Q: A tyrosine sits among leucines and alanines on a helix of our target, a bacterial SnoaL-like domain-containing protein. How does the starting antibody Fv meet that surface?

Target: MGSNTGLSAWHAVVKNKNLEQLNALIADEAVFHSPLVHTPQAGKALTLAYLTAAMHVLANDSFHYVREVSEGNHSVLEFALELDDIAVNGVDMITWNDDGKIIDFKVMIRPYQAIEAVRTRMAAMLEKLK

Starting design: VH: QVQLVQSGAEVKKPGASVKVSCKASGYTDTIEINNWVRQAPGQGLEWMGDILWQLDFPQYDKKFQGRVTMTRDTSISTAYMELSRLRSDDTAVYYCARNFISIFTDPKMNVWGQGTTVTVSS VL: DIQMTQSPSFLSASVGDRVTITCRASQGIGSFLAWYQQKPEKAPKRLIYASSTLQSGVPSRFSGSGSGTEFTLTISSLQPEDFATYYCQQELISPGTFGQGTKLEIK

Structure prediction before any mutation:
Amino acid sequence: MGSNTGLSAWHAVVKNKNLEQLNALIADEAVFHSPLVHTPQAGKALTLAYLTAAMHVLANDSFHYVREVSEGNHSVLEFALELDDIAVNGVDMITWNDDGKIIDFKVMIRPYQAIEAVRTRMAAMLEKLK
Amino acid sequence: QVQLVQSGAEVKKPGASVKVSCKASGYTDTIEINNWVRQAPGQGLEWMGDILWQLDFPQYDKKFQGRVTMTRDTSISTAYMELSRLRSDDTAVYYCARNFISIFTDPKMNVWGQGTTVTVSS
Amino acid sequence: DIQMTQSPSFLSASVGDRVTITCRASQGIGSFLAWYQQKPEKAPKRLIYASSTLQSGVPSRFSGSGSGTEFTLTISSLQPEDFATYYCQQELISPGTFGQGTKLEIK
């Protein structure tokens, strides 16, 4: 029930883009793995920053999950969307703790053009959030 | 180069409050986390809390919960730490320290202010 | 909260010596550990982050290693400007606790 509760909460956060709900879903020990930088980003603050920006960039009207697999405390959520005329396909790989909170979040994206499109828009979004 | 400039030294009586400012001459395109760290005379470094610059979400050490407020004013690139109900054992140098994390490169930048001495005495 | 314990608390050494300072975390922190140098009346300066990554401008005689719960800062050949207090800090989970410090003094 813990991982199922976390996954349901995650879907609600993505649908509503609710910052307070996102903050509540992230564990203090969370680590975020960007598709843009090799080095993992430790802690709740960095994870919140990356996921907030990613939601505003990626969760547009075309965003949808293609398939979802969960086992134990892990969920793998394949997504697809369009940024203007660029197709974006990726996966969210999430690890949950016993309280149903995110302790590891990894994003992988294809193809190369999608990575470049996301990179540009993530940079603009982080500046806008300031 | 990024610099953090803090407000000047303060002398306070017990029970008062102090508000320390920390102004950045800043580079953009980064995630910024502003930390507040204090150091009592002859003692080690003590983490007090931080604030995520982009989203205005502070986190505090439990020791200071209820007495500390961390805020930021993005229009003037300034972070603030306010500590209330001061006691003599709050006498310390208060540092701001900011981490700048680029979403494109791996070198992380860590910058410290010069420190603000707060003396609490009768 | 994660407790950070440094060893030793005090260290006396001569110029040219190899110096090792250790830091132990009360629970696993991966490689999310930083080392700081602080001279009297000055703000701390970060030397190393992510356990082993040297900050730009830090001399190569400084190195860091470790993961999980055990971490080491090494100065391969001590210089006069290296006499200072050294702190570790874990960067995985809030509060970002510091070790108690290691004062490195000239022998």

A: Every structure and outcome here reflects a computed view of the interface, not a laboratory measurement. Binder residues carry H: or L: for the heavy or light chain and are numbered sequentially along each, while target residues have no prefix.

H:Ile31 and H:Ile103 both touch that tyrosine, Tyr50, and the heavy-chain loops spread over the surrounding helices. H:Asp106 hydrogen-bonds to Thr39 in a target loop, and the light chain reaches Asp28 and Glu29. This design is our first reference.

Q: Does L:I93K, in CDR-L3, represent an improvement in binding?

A: Yes, a large predicted improvement, and it becomes the reference. Lysine lies against Asp28 and Glu29 as isoleucine does, but its positive charge probably suits that acidic pair better. Next door, L:Leu92 gains a backbone-to-backbone hydrogen bond with Gly43.

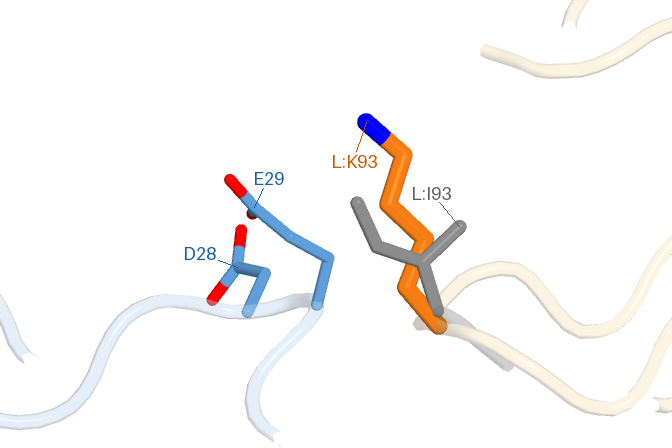
L:I93K beside Asp28 and Glu29, with the old side chain gray, the new one orange and target residues blue. Throughout, dashed lines are the polar contacts of just the one model drawn; some don't hold up in repeat predictions, and the text doesn't count them.

Q: Does L:K93Y bring about stronger binding than the reference?

A: No, predicted binding weakens, so lysine stays. Tyrosine touches Glu29 but leaves Asp28, and the neighboring bond to Gly43 disappears. This fits a preference for positive charge here.

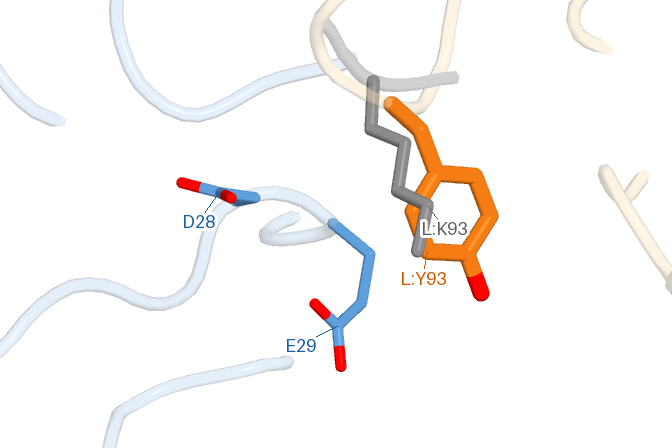
L:K93Y with the target's Asp28 and Glu29.

Q: Say whether combining H:D106H, L:E91Q and L:L92Y hurts or helps.

A: It hurts badly in the prediction and is set aside. In the reference, H:Asp106 hydrogen-bonds to Thr39 and the backbone of His38 and Thr39, L:Glu91 grazes Ala42, and L:Leu92 meets Glu29 and Gly43. The variant cannot be placed reliably, so its contacts are unknown. Losing the aspartate's bonds is a plausible cause, though no mutation is isolated.

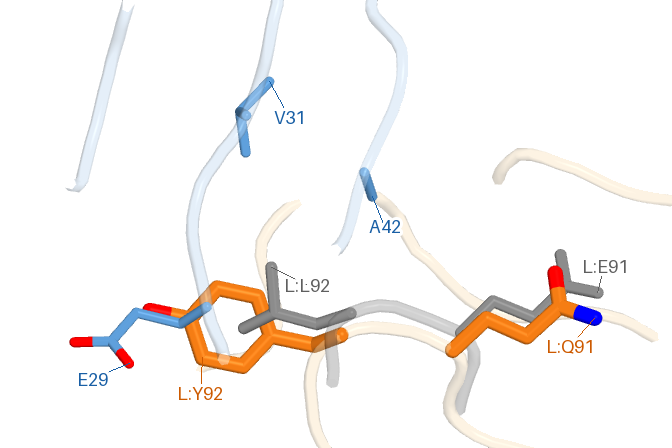
L:L92Y and L:E91Q laid onto the reference pose, near Glu29, Val31 and Ala42.

Q: Are H:S102E, H:I103H and L:F32I together bad news for binding?

A: Yes, predicted binding suffers greatly, and the reference stands. No trustworthy pose emerges. Beforehand, H:Ile103 rests on Tyr50, Met122 and Leu126, H:Ser102 skims Val37 and Tyr50, and L:Phe32 covers Val31, Pro40 and Ala42. Glutamate and histidine may be too polar for the greasy patch, while isoleucine offers less surface than the light chain's ring.

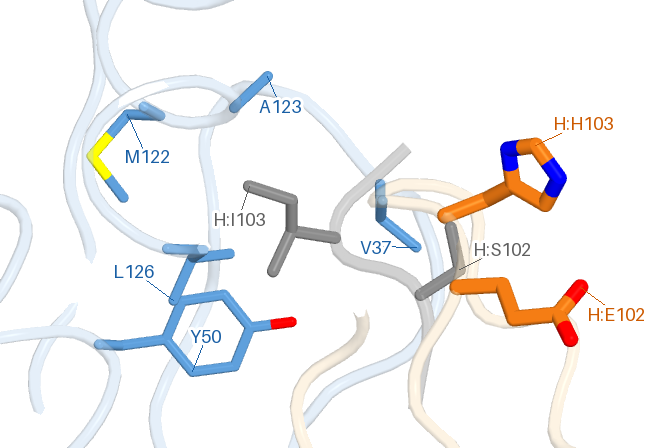
H:I103H and H:S102E laid onto the reference pose, near Val37, Tyr50, Met122 and Leu126.

Q: Gain, loss or no change from H:D29S, H:D56N and H:P107D?

A: A predicted gain, and all three carry forward. In CDR-H1, H:Asp29 sits near the similarly charged Glu127, whereas serine hydrogen-bonds to it. Exchanging repulsion for a bond is the likeliest explanation. The other mutated positions make no steady target contact before or after, but could act indirectly, and H:Asp106 now also nestles against Thr39.

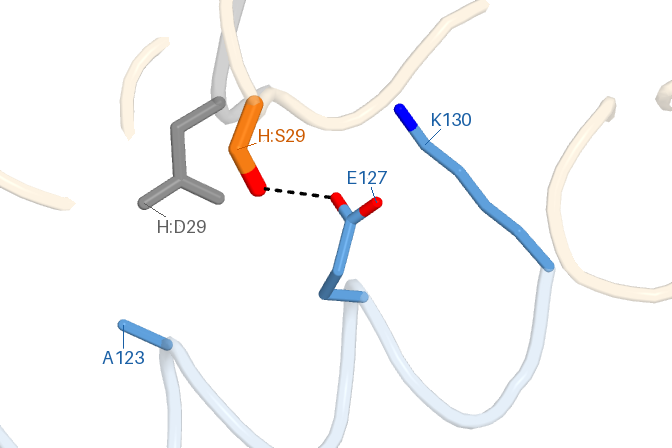
H:D29S with the target's Ala123, Glu127 and Lys130.

Q: Is the variant with H:I103P, H:F104L and H:K108N, all in CDR-H3, an improvement?

A: No, modelled binding is about the same, so the reference stays. Proline keeps Tyr50 and Leu126 but gives up Met122 and Ala123. Leucine meets Arg119 and Ala123 as phenylalanine does, and asparagine loses the lysine's faint touch on Pro40 and Gln41. Some packing elsewhere goes too, with little apparent net cost.

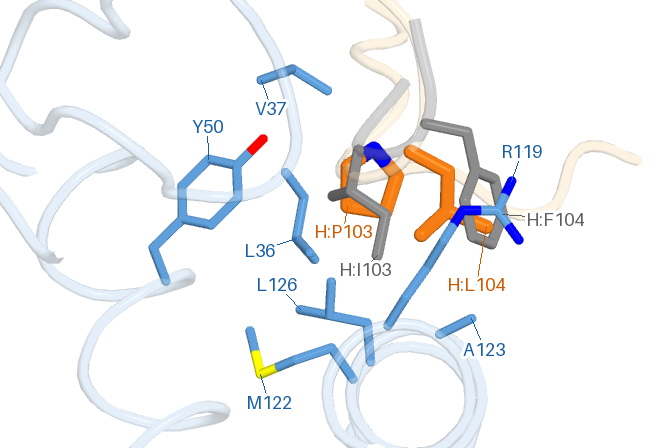
H:I103P and H:F104L near Tyr50, Arg119, Met122, Ala123 and Leu126.

Q: Do H:S29L, H:T30G and H:Q54L produce stronger binding?

A: No, predicted binding weakens sharply, and none is kept. H:Leu29 touches Glu127, but its side chain cannot make the serine's hydrogen bond. H:Gly30 brushes Leu126 instead of Lys130, and H:Leu54 trades Lys130 for Leu129. H:Trp53 also loses Lys130, and H:Leu55 loses Leu129. The missing bond and the rearranged packing may both contribute.

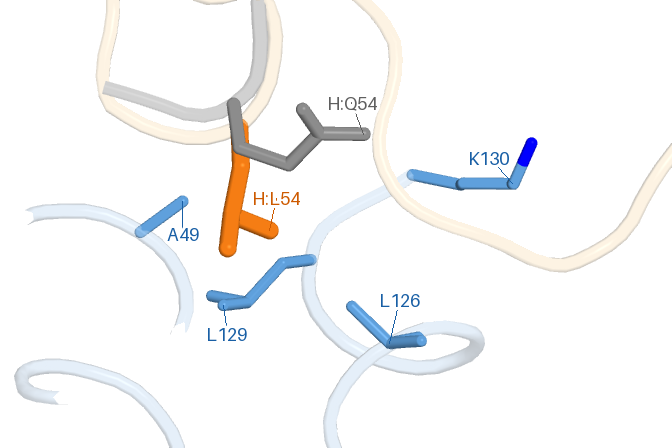
H:Q54L with the target's Ala49, Leu126, Leu129 and Lys130.

Q: Do H:P58I, H:F104L and L:S94A together hurt or help?

A: They help in the prediction, making this the new reference. H:Leu104 retains the contacts with Arg119 and Ala123, and neither of the other positions steadily touches the target before or after. H:Phe57 gains Ala45 while H:Trp53 loses Lys130. Removing the proline might let CDR-H2 settle differently, but the contacts give no clear explanation.

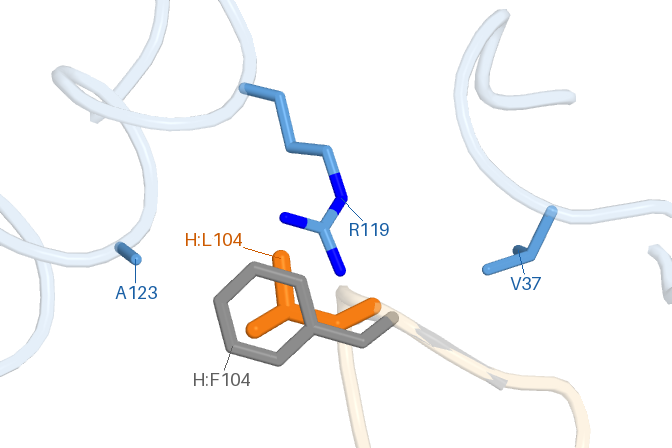
H:F104L with the target's Val37, Arg119 and Ala123.

Q: Is it bad news to combine H:I31P, H:L55N and H:I103V?

A: Yes, computed binding falls steeply, so the reference holds. H:Ile31 lies against Leu46, Ala49, Tyr50 and Leu126, whereas proline meets only Lys130. H:Asn55 keeps Leu48 but exchanges Thr52 and Leu129 for Leu19, and H:Val103 preserves the isoleucine's partners. The pose shifts, forming some new contacts but breaking the bond to Glu127. Lost hydrophobic anchoring in CDR-H1 and CDR-H2 seems the likely cause.

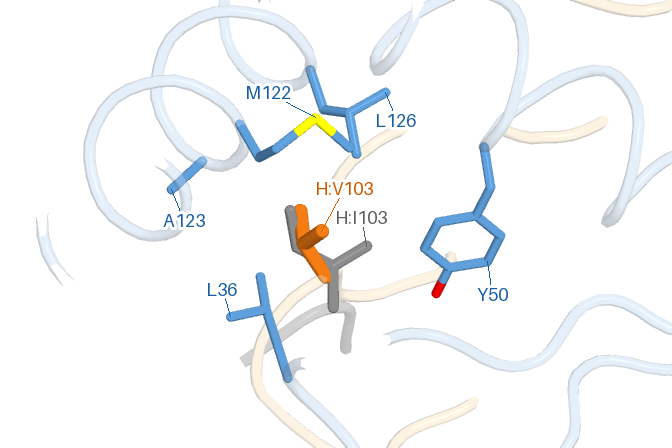
H:I103V among Leu36, Tyr50, Met122, Ala123 and Leu126.

Q: Gain, loss or no change from H:I103P alone?

A: Essentially no predicted change, and isoleucine stays. Proline again holds Tyr50 and Leu126 while releasing Met122 and Ala123, and H:Ile31 loses Leu46. A compact nonpolar residue reaching Tyr50 and Leu126 may be enough here.

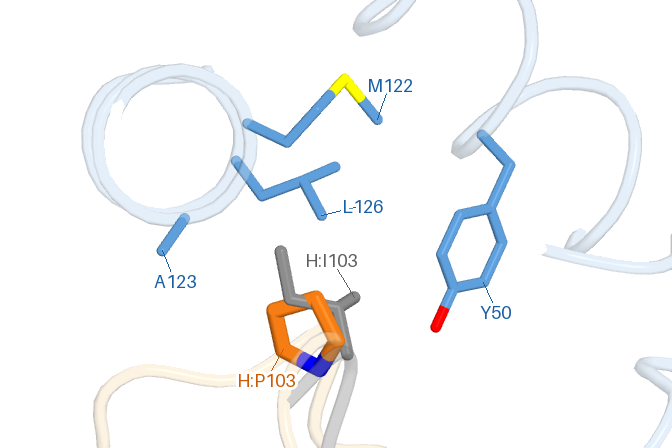
H:I103P beside Tyr50, Met122, Ala123 and Leu126.

Q: Does L:L92P improve binding?

A: No, it is a predicted regression and is dropped. Leucine rests against Glu29 and bonds through its backbone to Gly43, while proline merely grazes Ala42 and Gly43. Proline restricts the backbone and lacks an amide hydrogen, either of which could explain the lost bond.

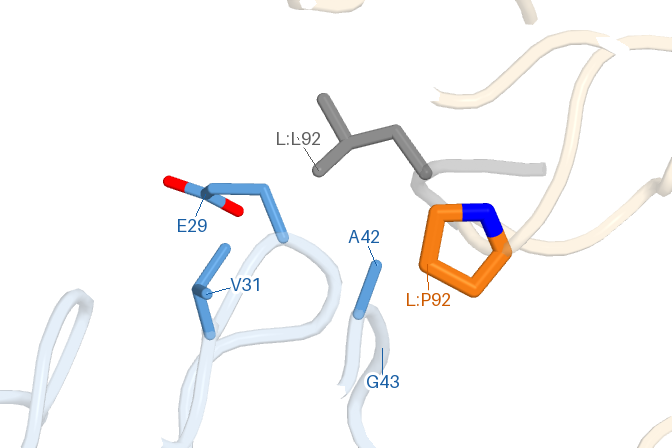
L:L92P with the target's Glu29, Val31, Ala42 and Gly43.

Q: Does binding strengthen with H:I33M, H:S102Y and L:K93N?

A: No, it is predicted to weaken, leaving the reference in place. Methionine adds Ala45 to the existing Leu46 contact, but H:Ile31 loses Leu46. Tyrosine, despite its size, only skims Tyr50, as serine does. Neutral asparagine scarcely reaches Asp28 and Glu29, again suggesting that the lysine's length and charge matter.

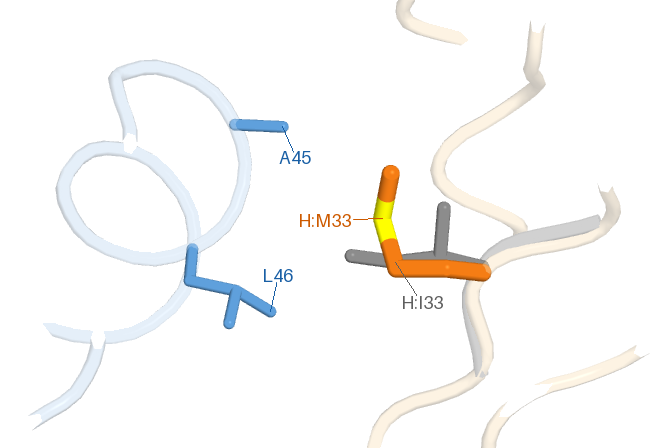
H:I33M beside Ala45 and Leu46.

Q: Say whether H:D106L, H:K108N and L:K93Y hurt or help.

A: They hurt predicted binding severely and are discarded. The variant has no dependable pose. Leucine cannot reproduce the aspartate's side-chain hydrogen bonds to the His38 and Thr39 loop, and L:K93Y is already unfavorable alone in an earlier reference. H:Lys108 only brushes the target, so its replacement probably matters less.

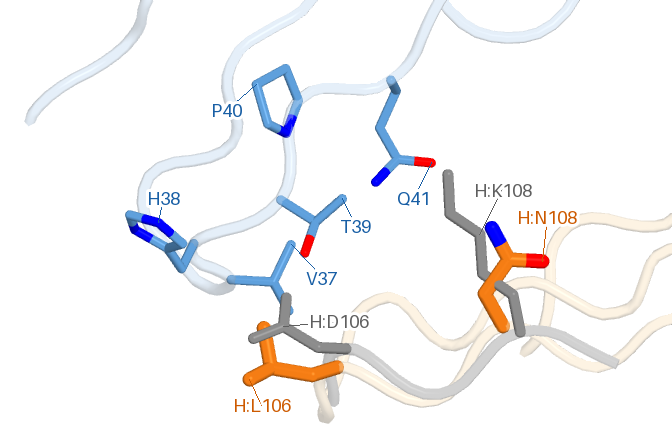
H:D106L and H:K108N by the target loop from Val37 to Gln41.

Q: Are H:L55F, H:F57Y and H:K108A bad news?

A: Yes, modelled binding suffers, and the reference is unchanged. H:Phe55 keeps Thr52 and Leu129 but swaps Leu48 for Ala49. H:Tyr57 adds Asn23 to Lys44, Ala45 and Leu48, while alanine loses the lysine's glancing contacts. Bulkier CDR-H2 residues may fit less well, but the contacts do not settle the cause.

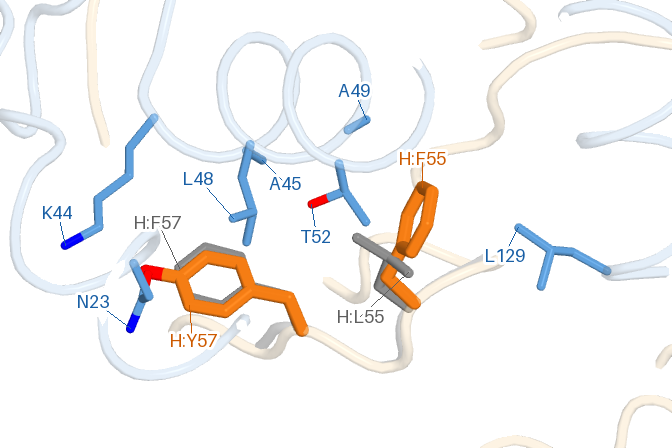
H:F57Y and H:L55F near Asn23, Lys44, Ala45, Leu48, Ala49, Thr52 and Leu129.

Q: Gain, loss or no change from H:Q54L, L:F32W and L:L92F?

A: A large predicted loss, so none carries forward. L:Trp32 loses Pro40, and L:Phe92 keeps Glu29 without the bond to Gly43. H:Leu54 adds Leu126, but H:Leu55 loses Leu129 and H:Phe57 loses Ala45. Both variants containing H:Q54L separate H:Leu55 from Leu129, hinting that the adjacent leucines compete, though that mutation never appears alone.

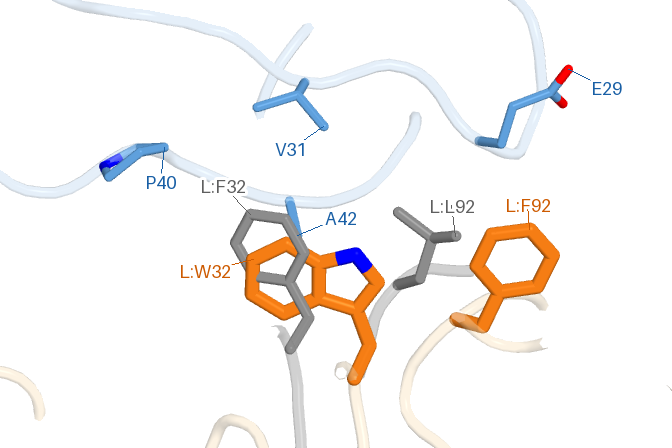
L:F32W and L:L92F with Glu29, Val31, Pro40 and Ala42.

Q: Does H:L52F represent an improvement?

A: No, it is a large predicted regression, and leucine stays. In CDR-H2, H:Leu52 fits against Ala45 and Ala49. Phenylalanine retains only Ala49, which H:Ile31 then loses. Alanines let a partner approach a helix closely, so the rigid ring probably lacks room.

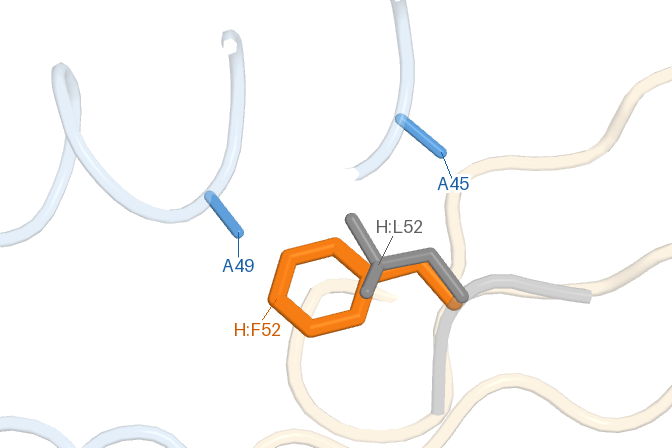
H:L52F beside Ala45 and Ala49.

Q: Which design comes out best overall?

A: The one carrying H:D29S, H:D56N, H:P58I, H:F104L, H:P107D, L:I93K and L:S94A. It is predicted to bind far better than the start, with a confidently modelled interface.

Final design: VH: QVQLVQSGAEVKKPGASVKVSCKASGYTSTIEINNWVRQAPGQGLEWMGDILWQLNFIQYDKKFQGRVTMTRDTSISTAYMELSRLRSDDTAVYYCARNFISILTDDKMNVWGQGTTVTVSS VL: DIQMTQSPSFLSASVGDRVTITCRASQGIGSFLAWYQQKPEKAPKRLIYASSTLQSGVPSRFSGSGSGTEFTLTISSLQPEDFATYYCQQELKAPGTFGQGTKLEIK

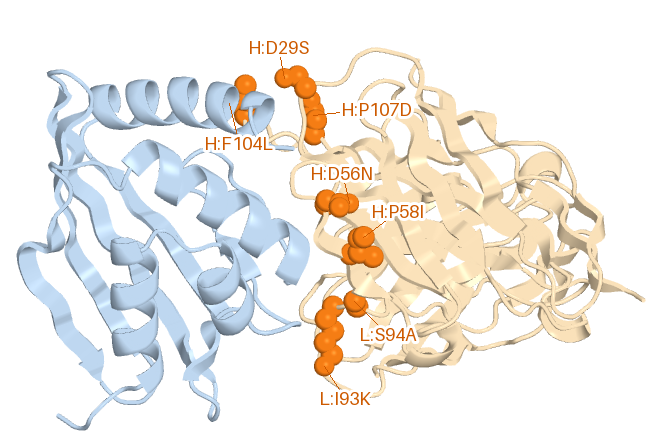
The whole final complex, with the target pale blue, the binder pale orange and side chains that differ from the start as orange spheres.

Q: What does this target want from a binder?

A: The predictions favor a nonpolar center with well-matched polar edges. H:Ile31, H:Ile33, H:Leu52, H:Leu55, H:Phe57 and H:Ile101 cover the helix bearing Tyr50. H:Ile103 bridges to Leu126, with proline tolerated in its place, and H:Leu104 meets Arg119 and Ala123.

At the edges, they favor a positive side chain, L:Lys93, beside Asp28 and Glu29, and an L:Leu92 backbone free to bond with Gly43. Less directly, the combined mutations support a small neutral hydrogen-bonding residue, H:Ser29, by Glu127, the carboxylate of H:Asp106 at His38 and Thr39, and the ring of L:Phe32 over Pro40.

They disfavor phenylalanine in place of H:Leu52, proline in place of L:Leu92, and loss of the charge on L:Lys93. Variants that put polar residues into the hydrophobic center, or replace hydrogen-bonding side chains with greasy ones, are also predicted to fare poorly.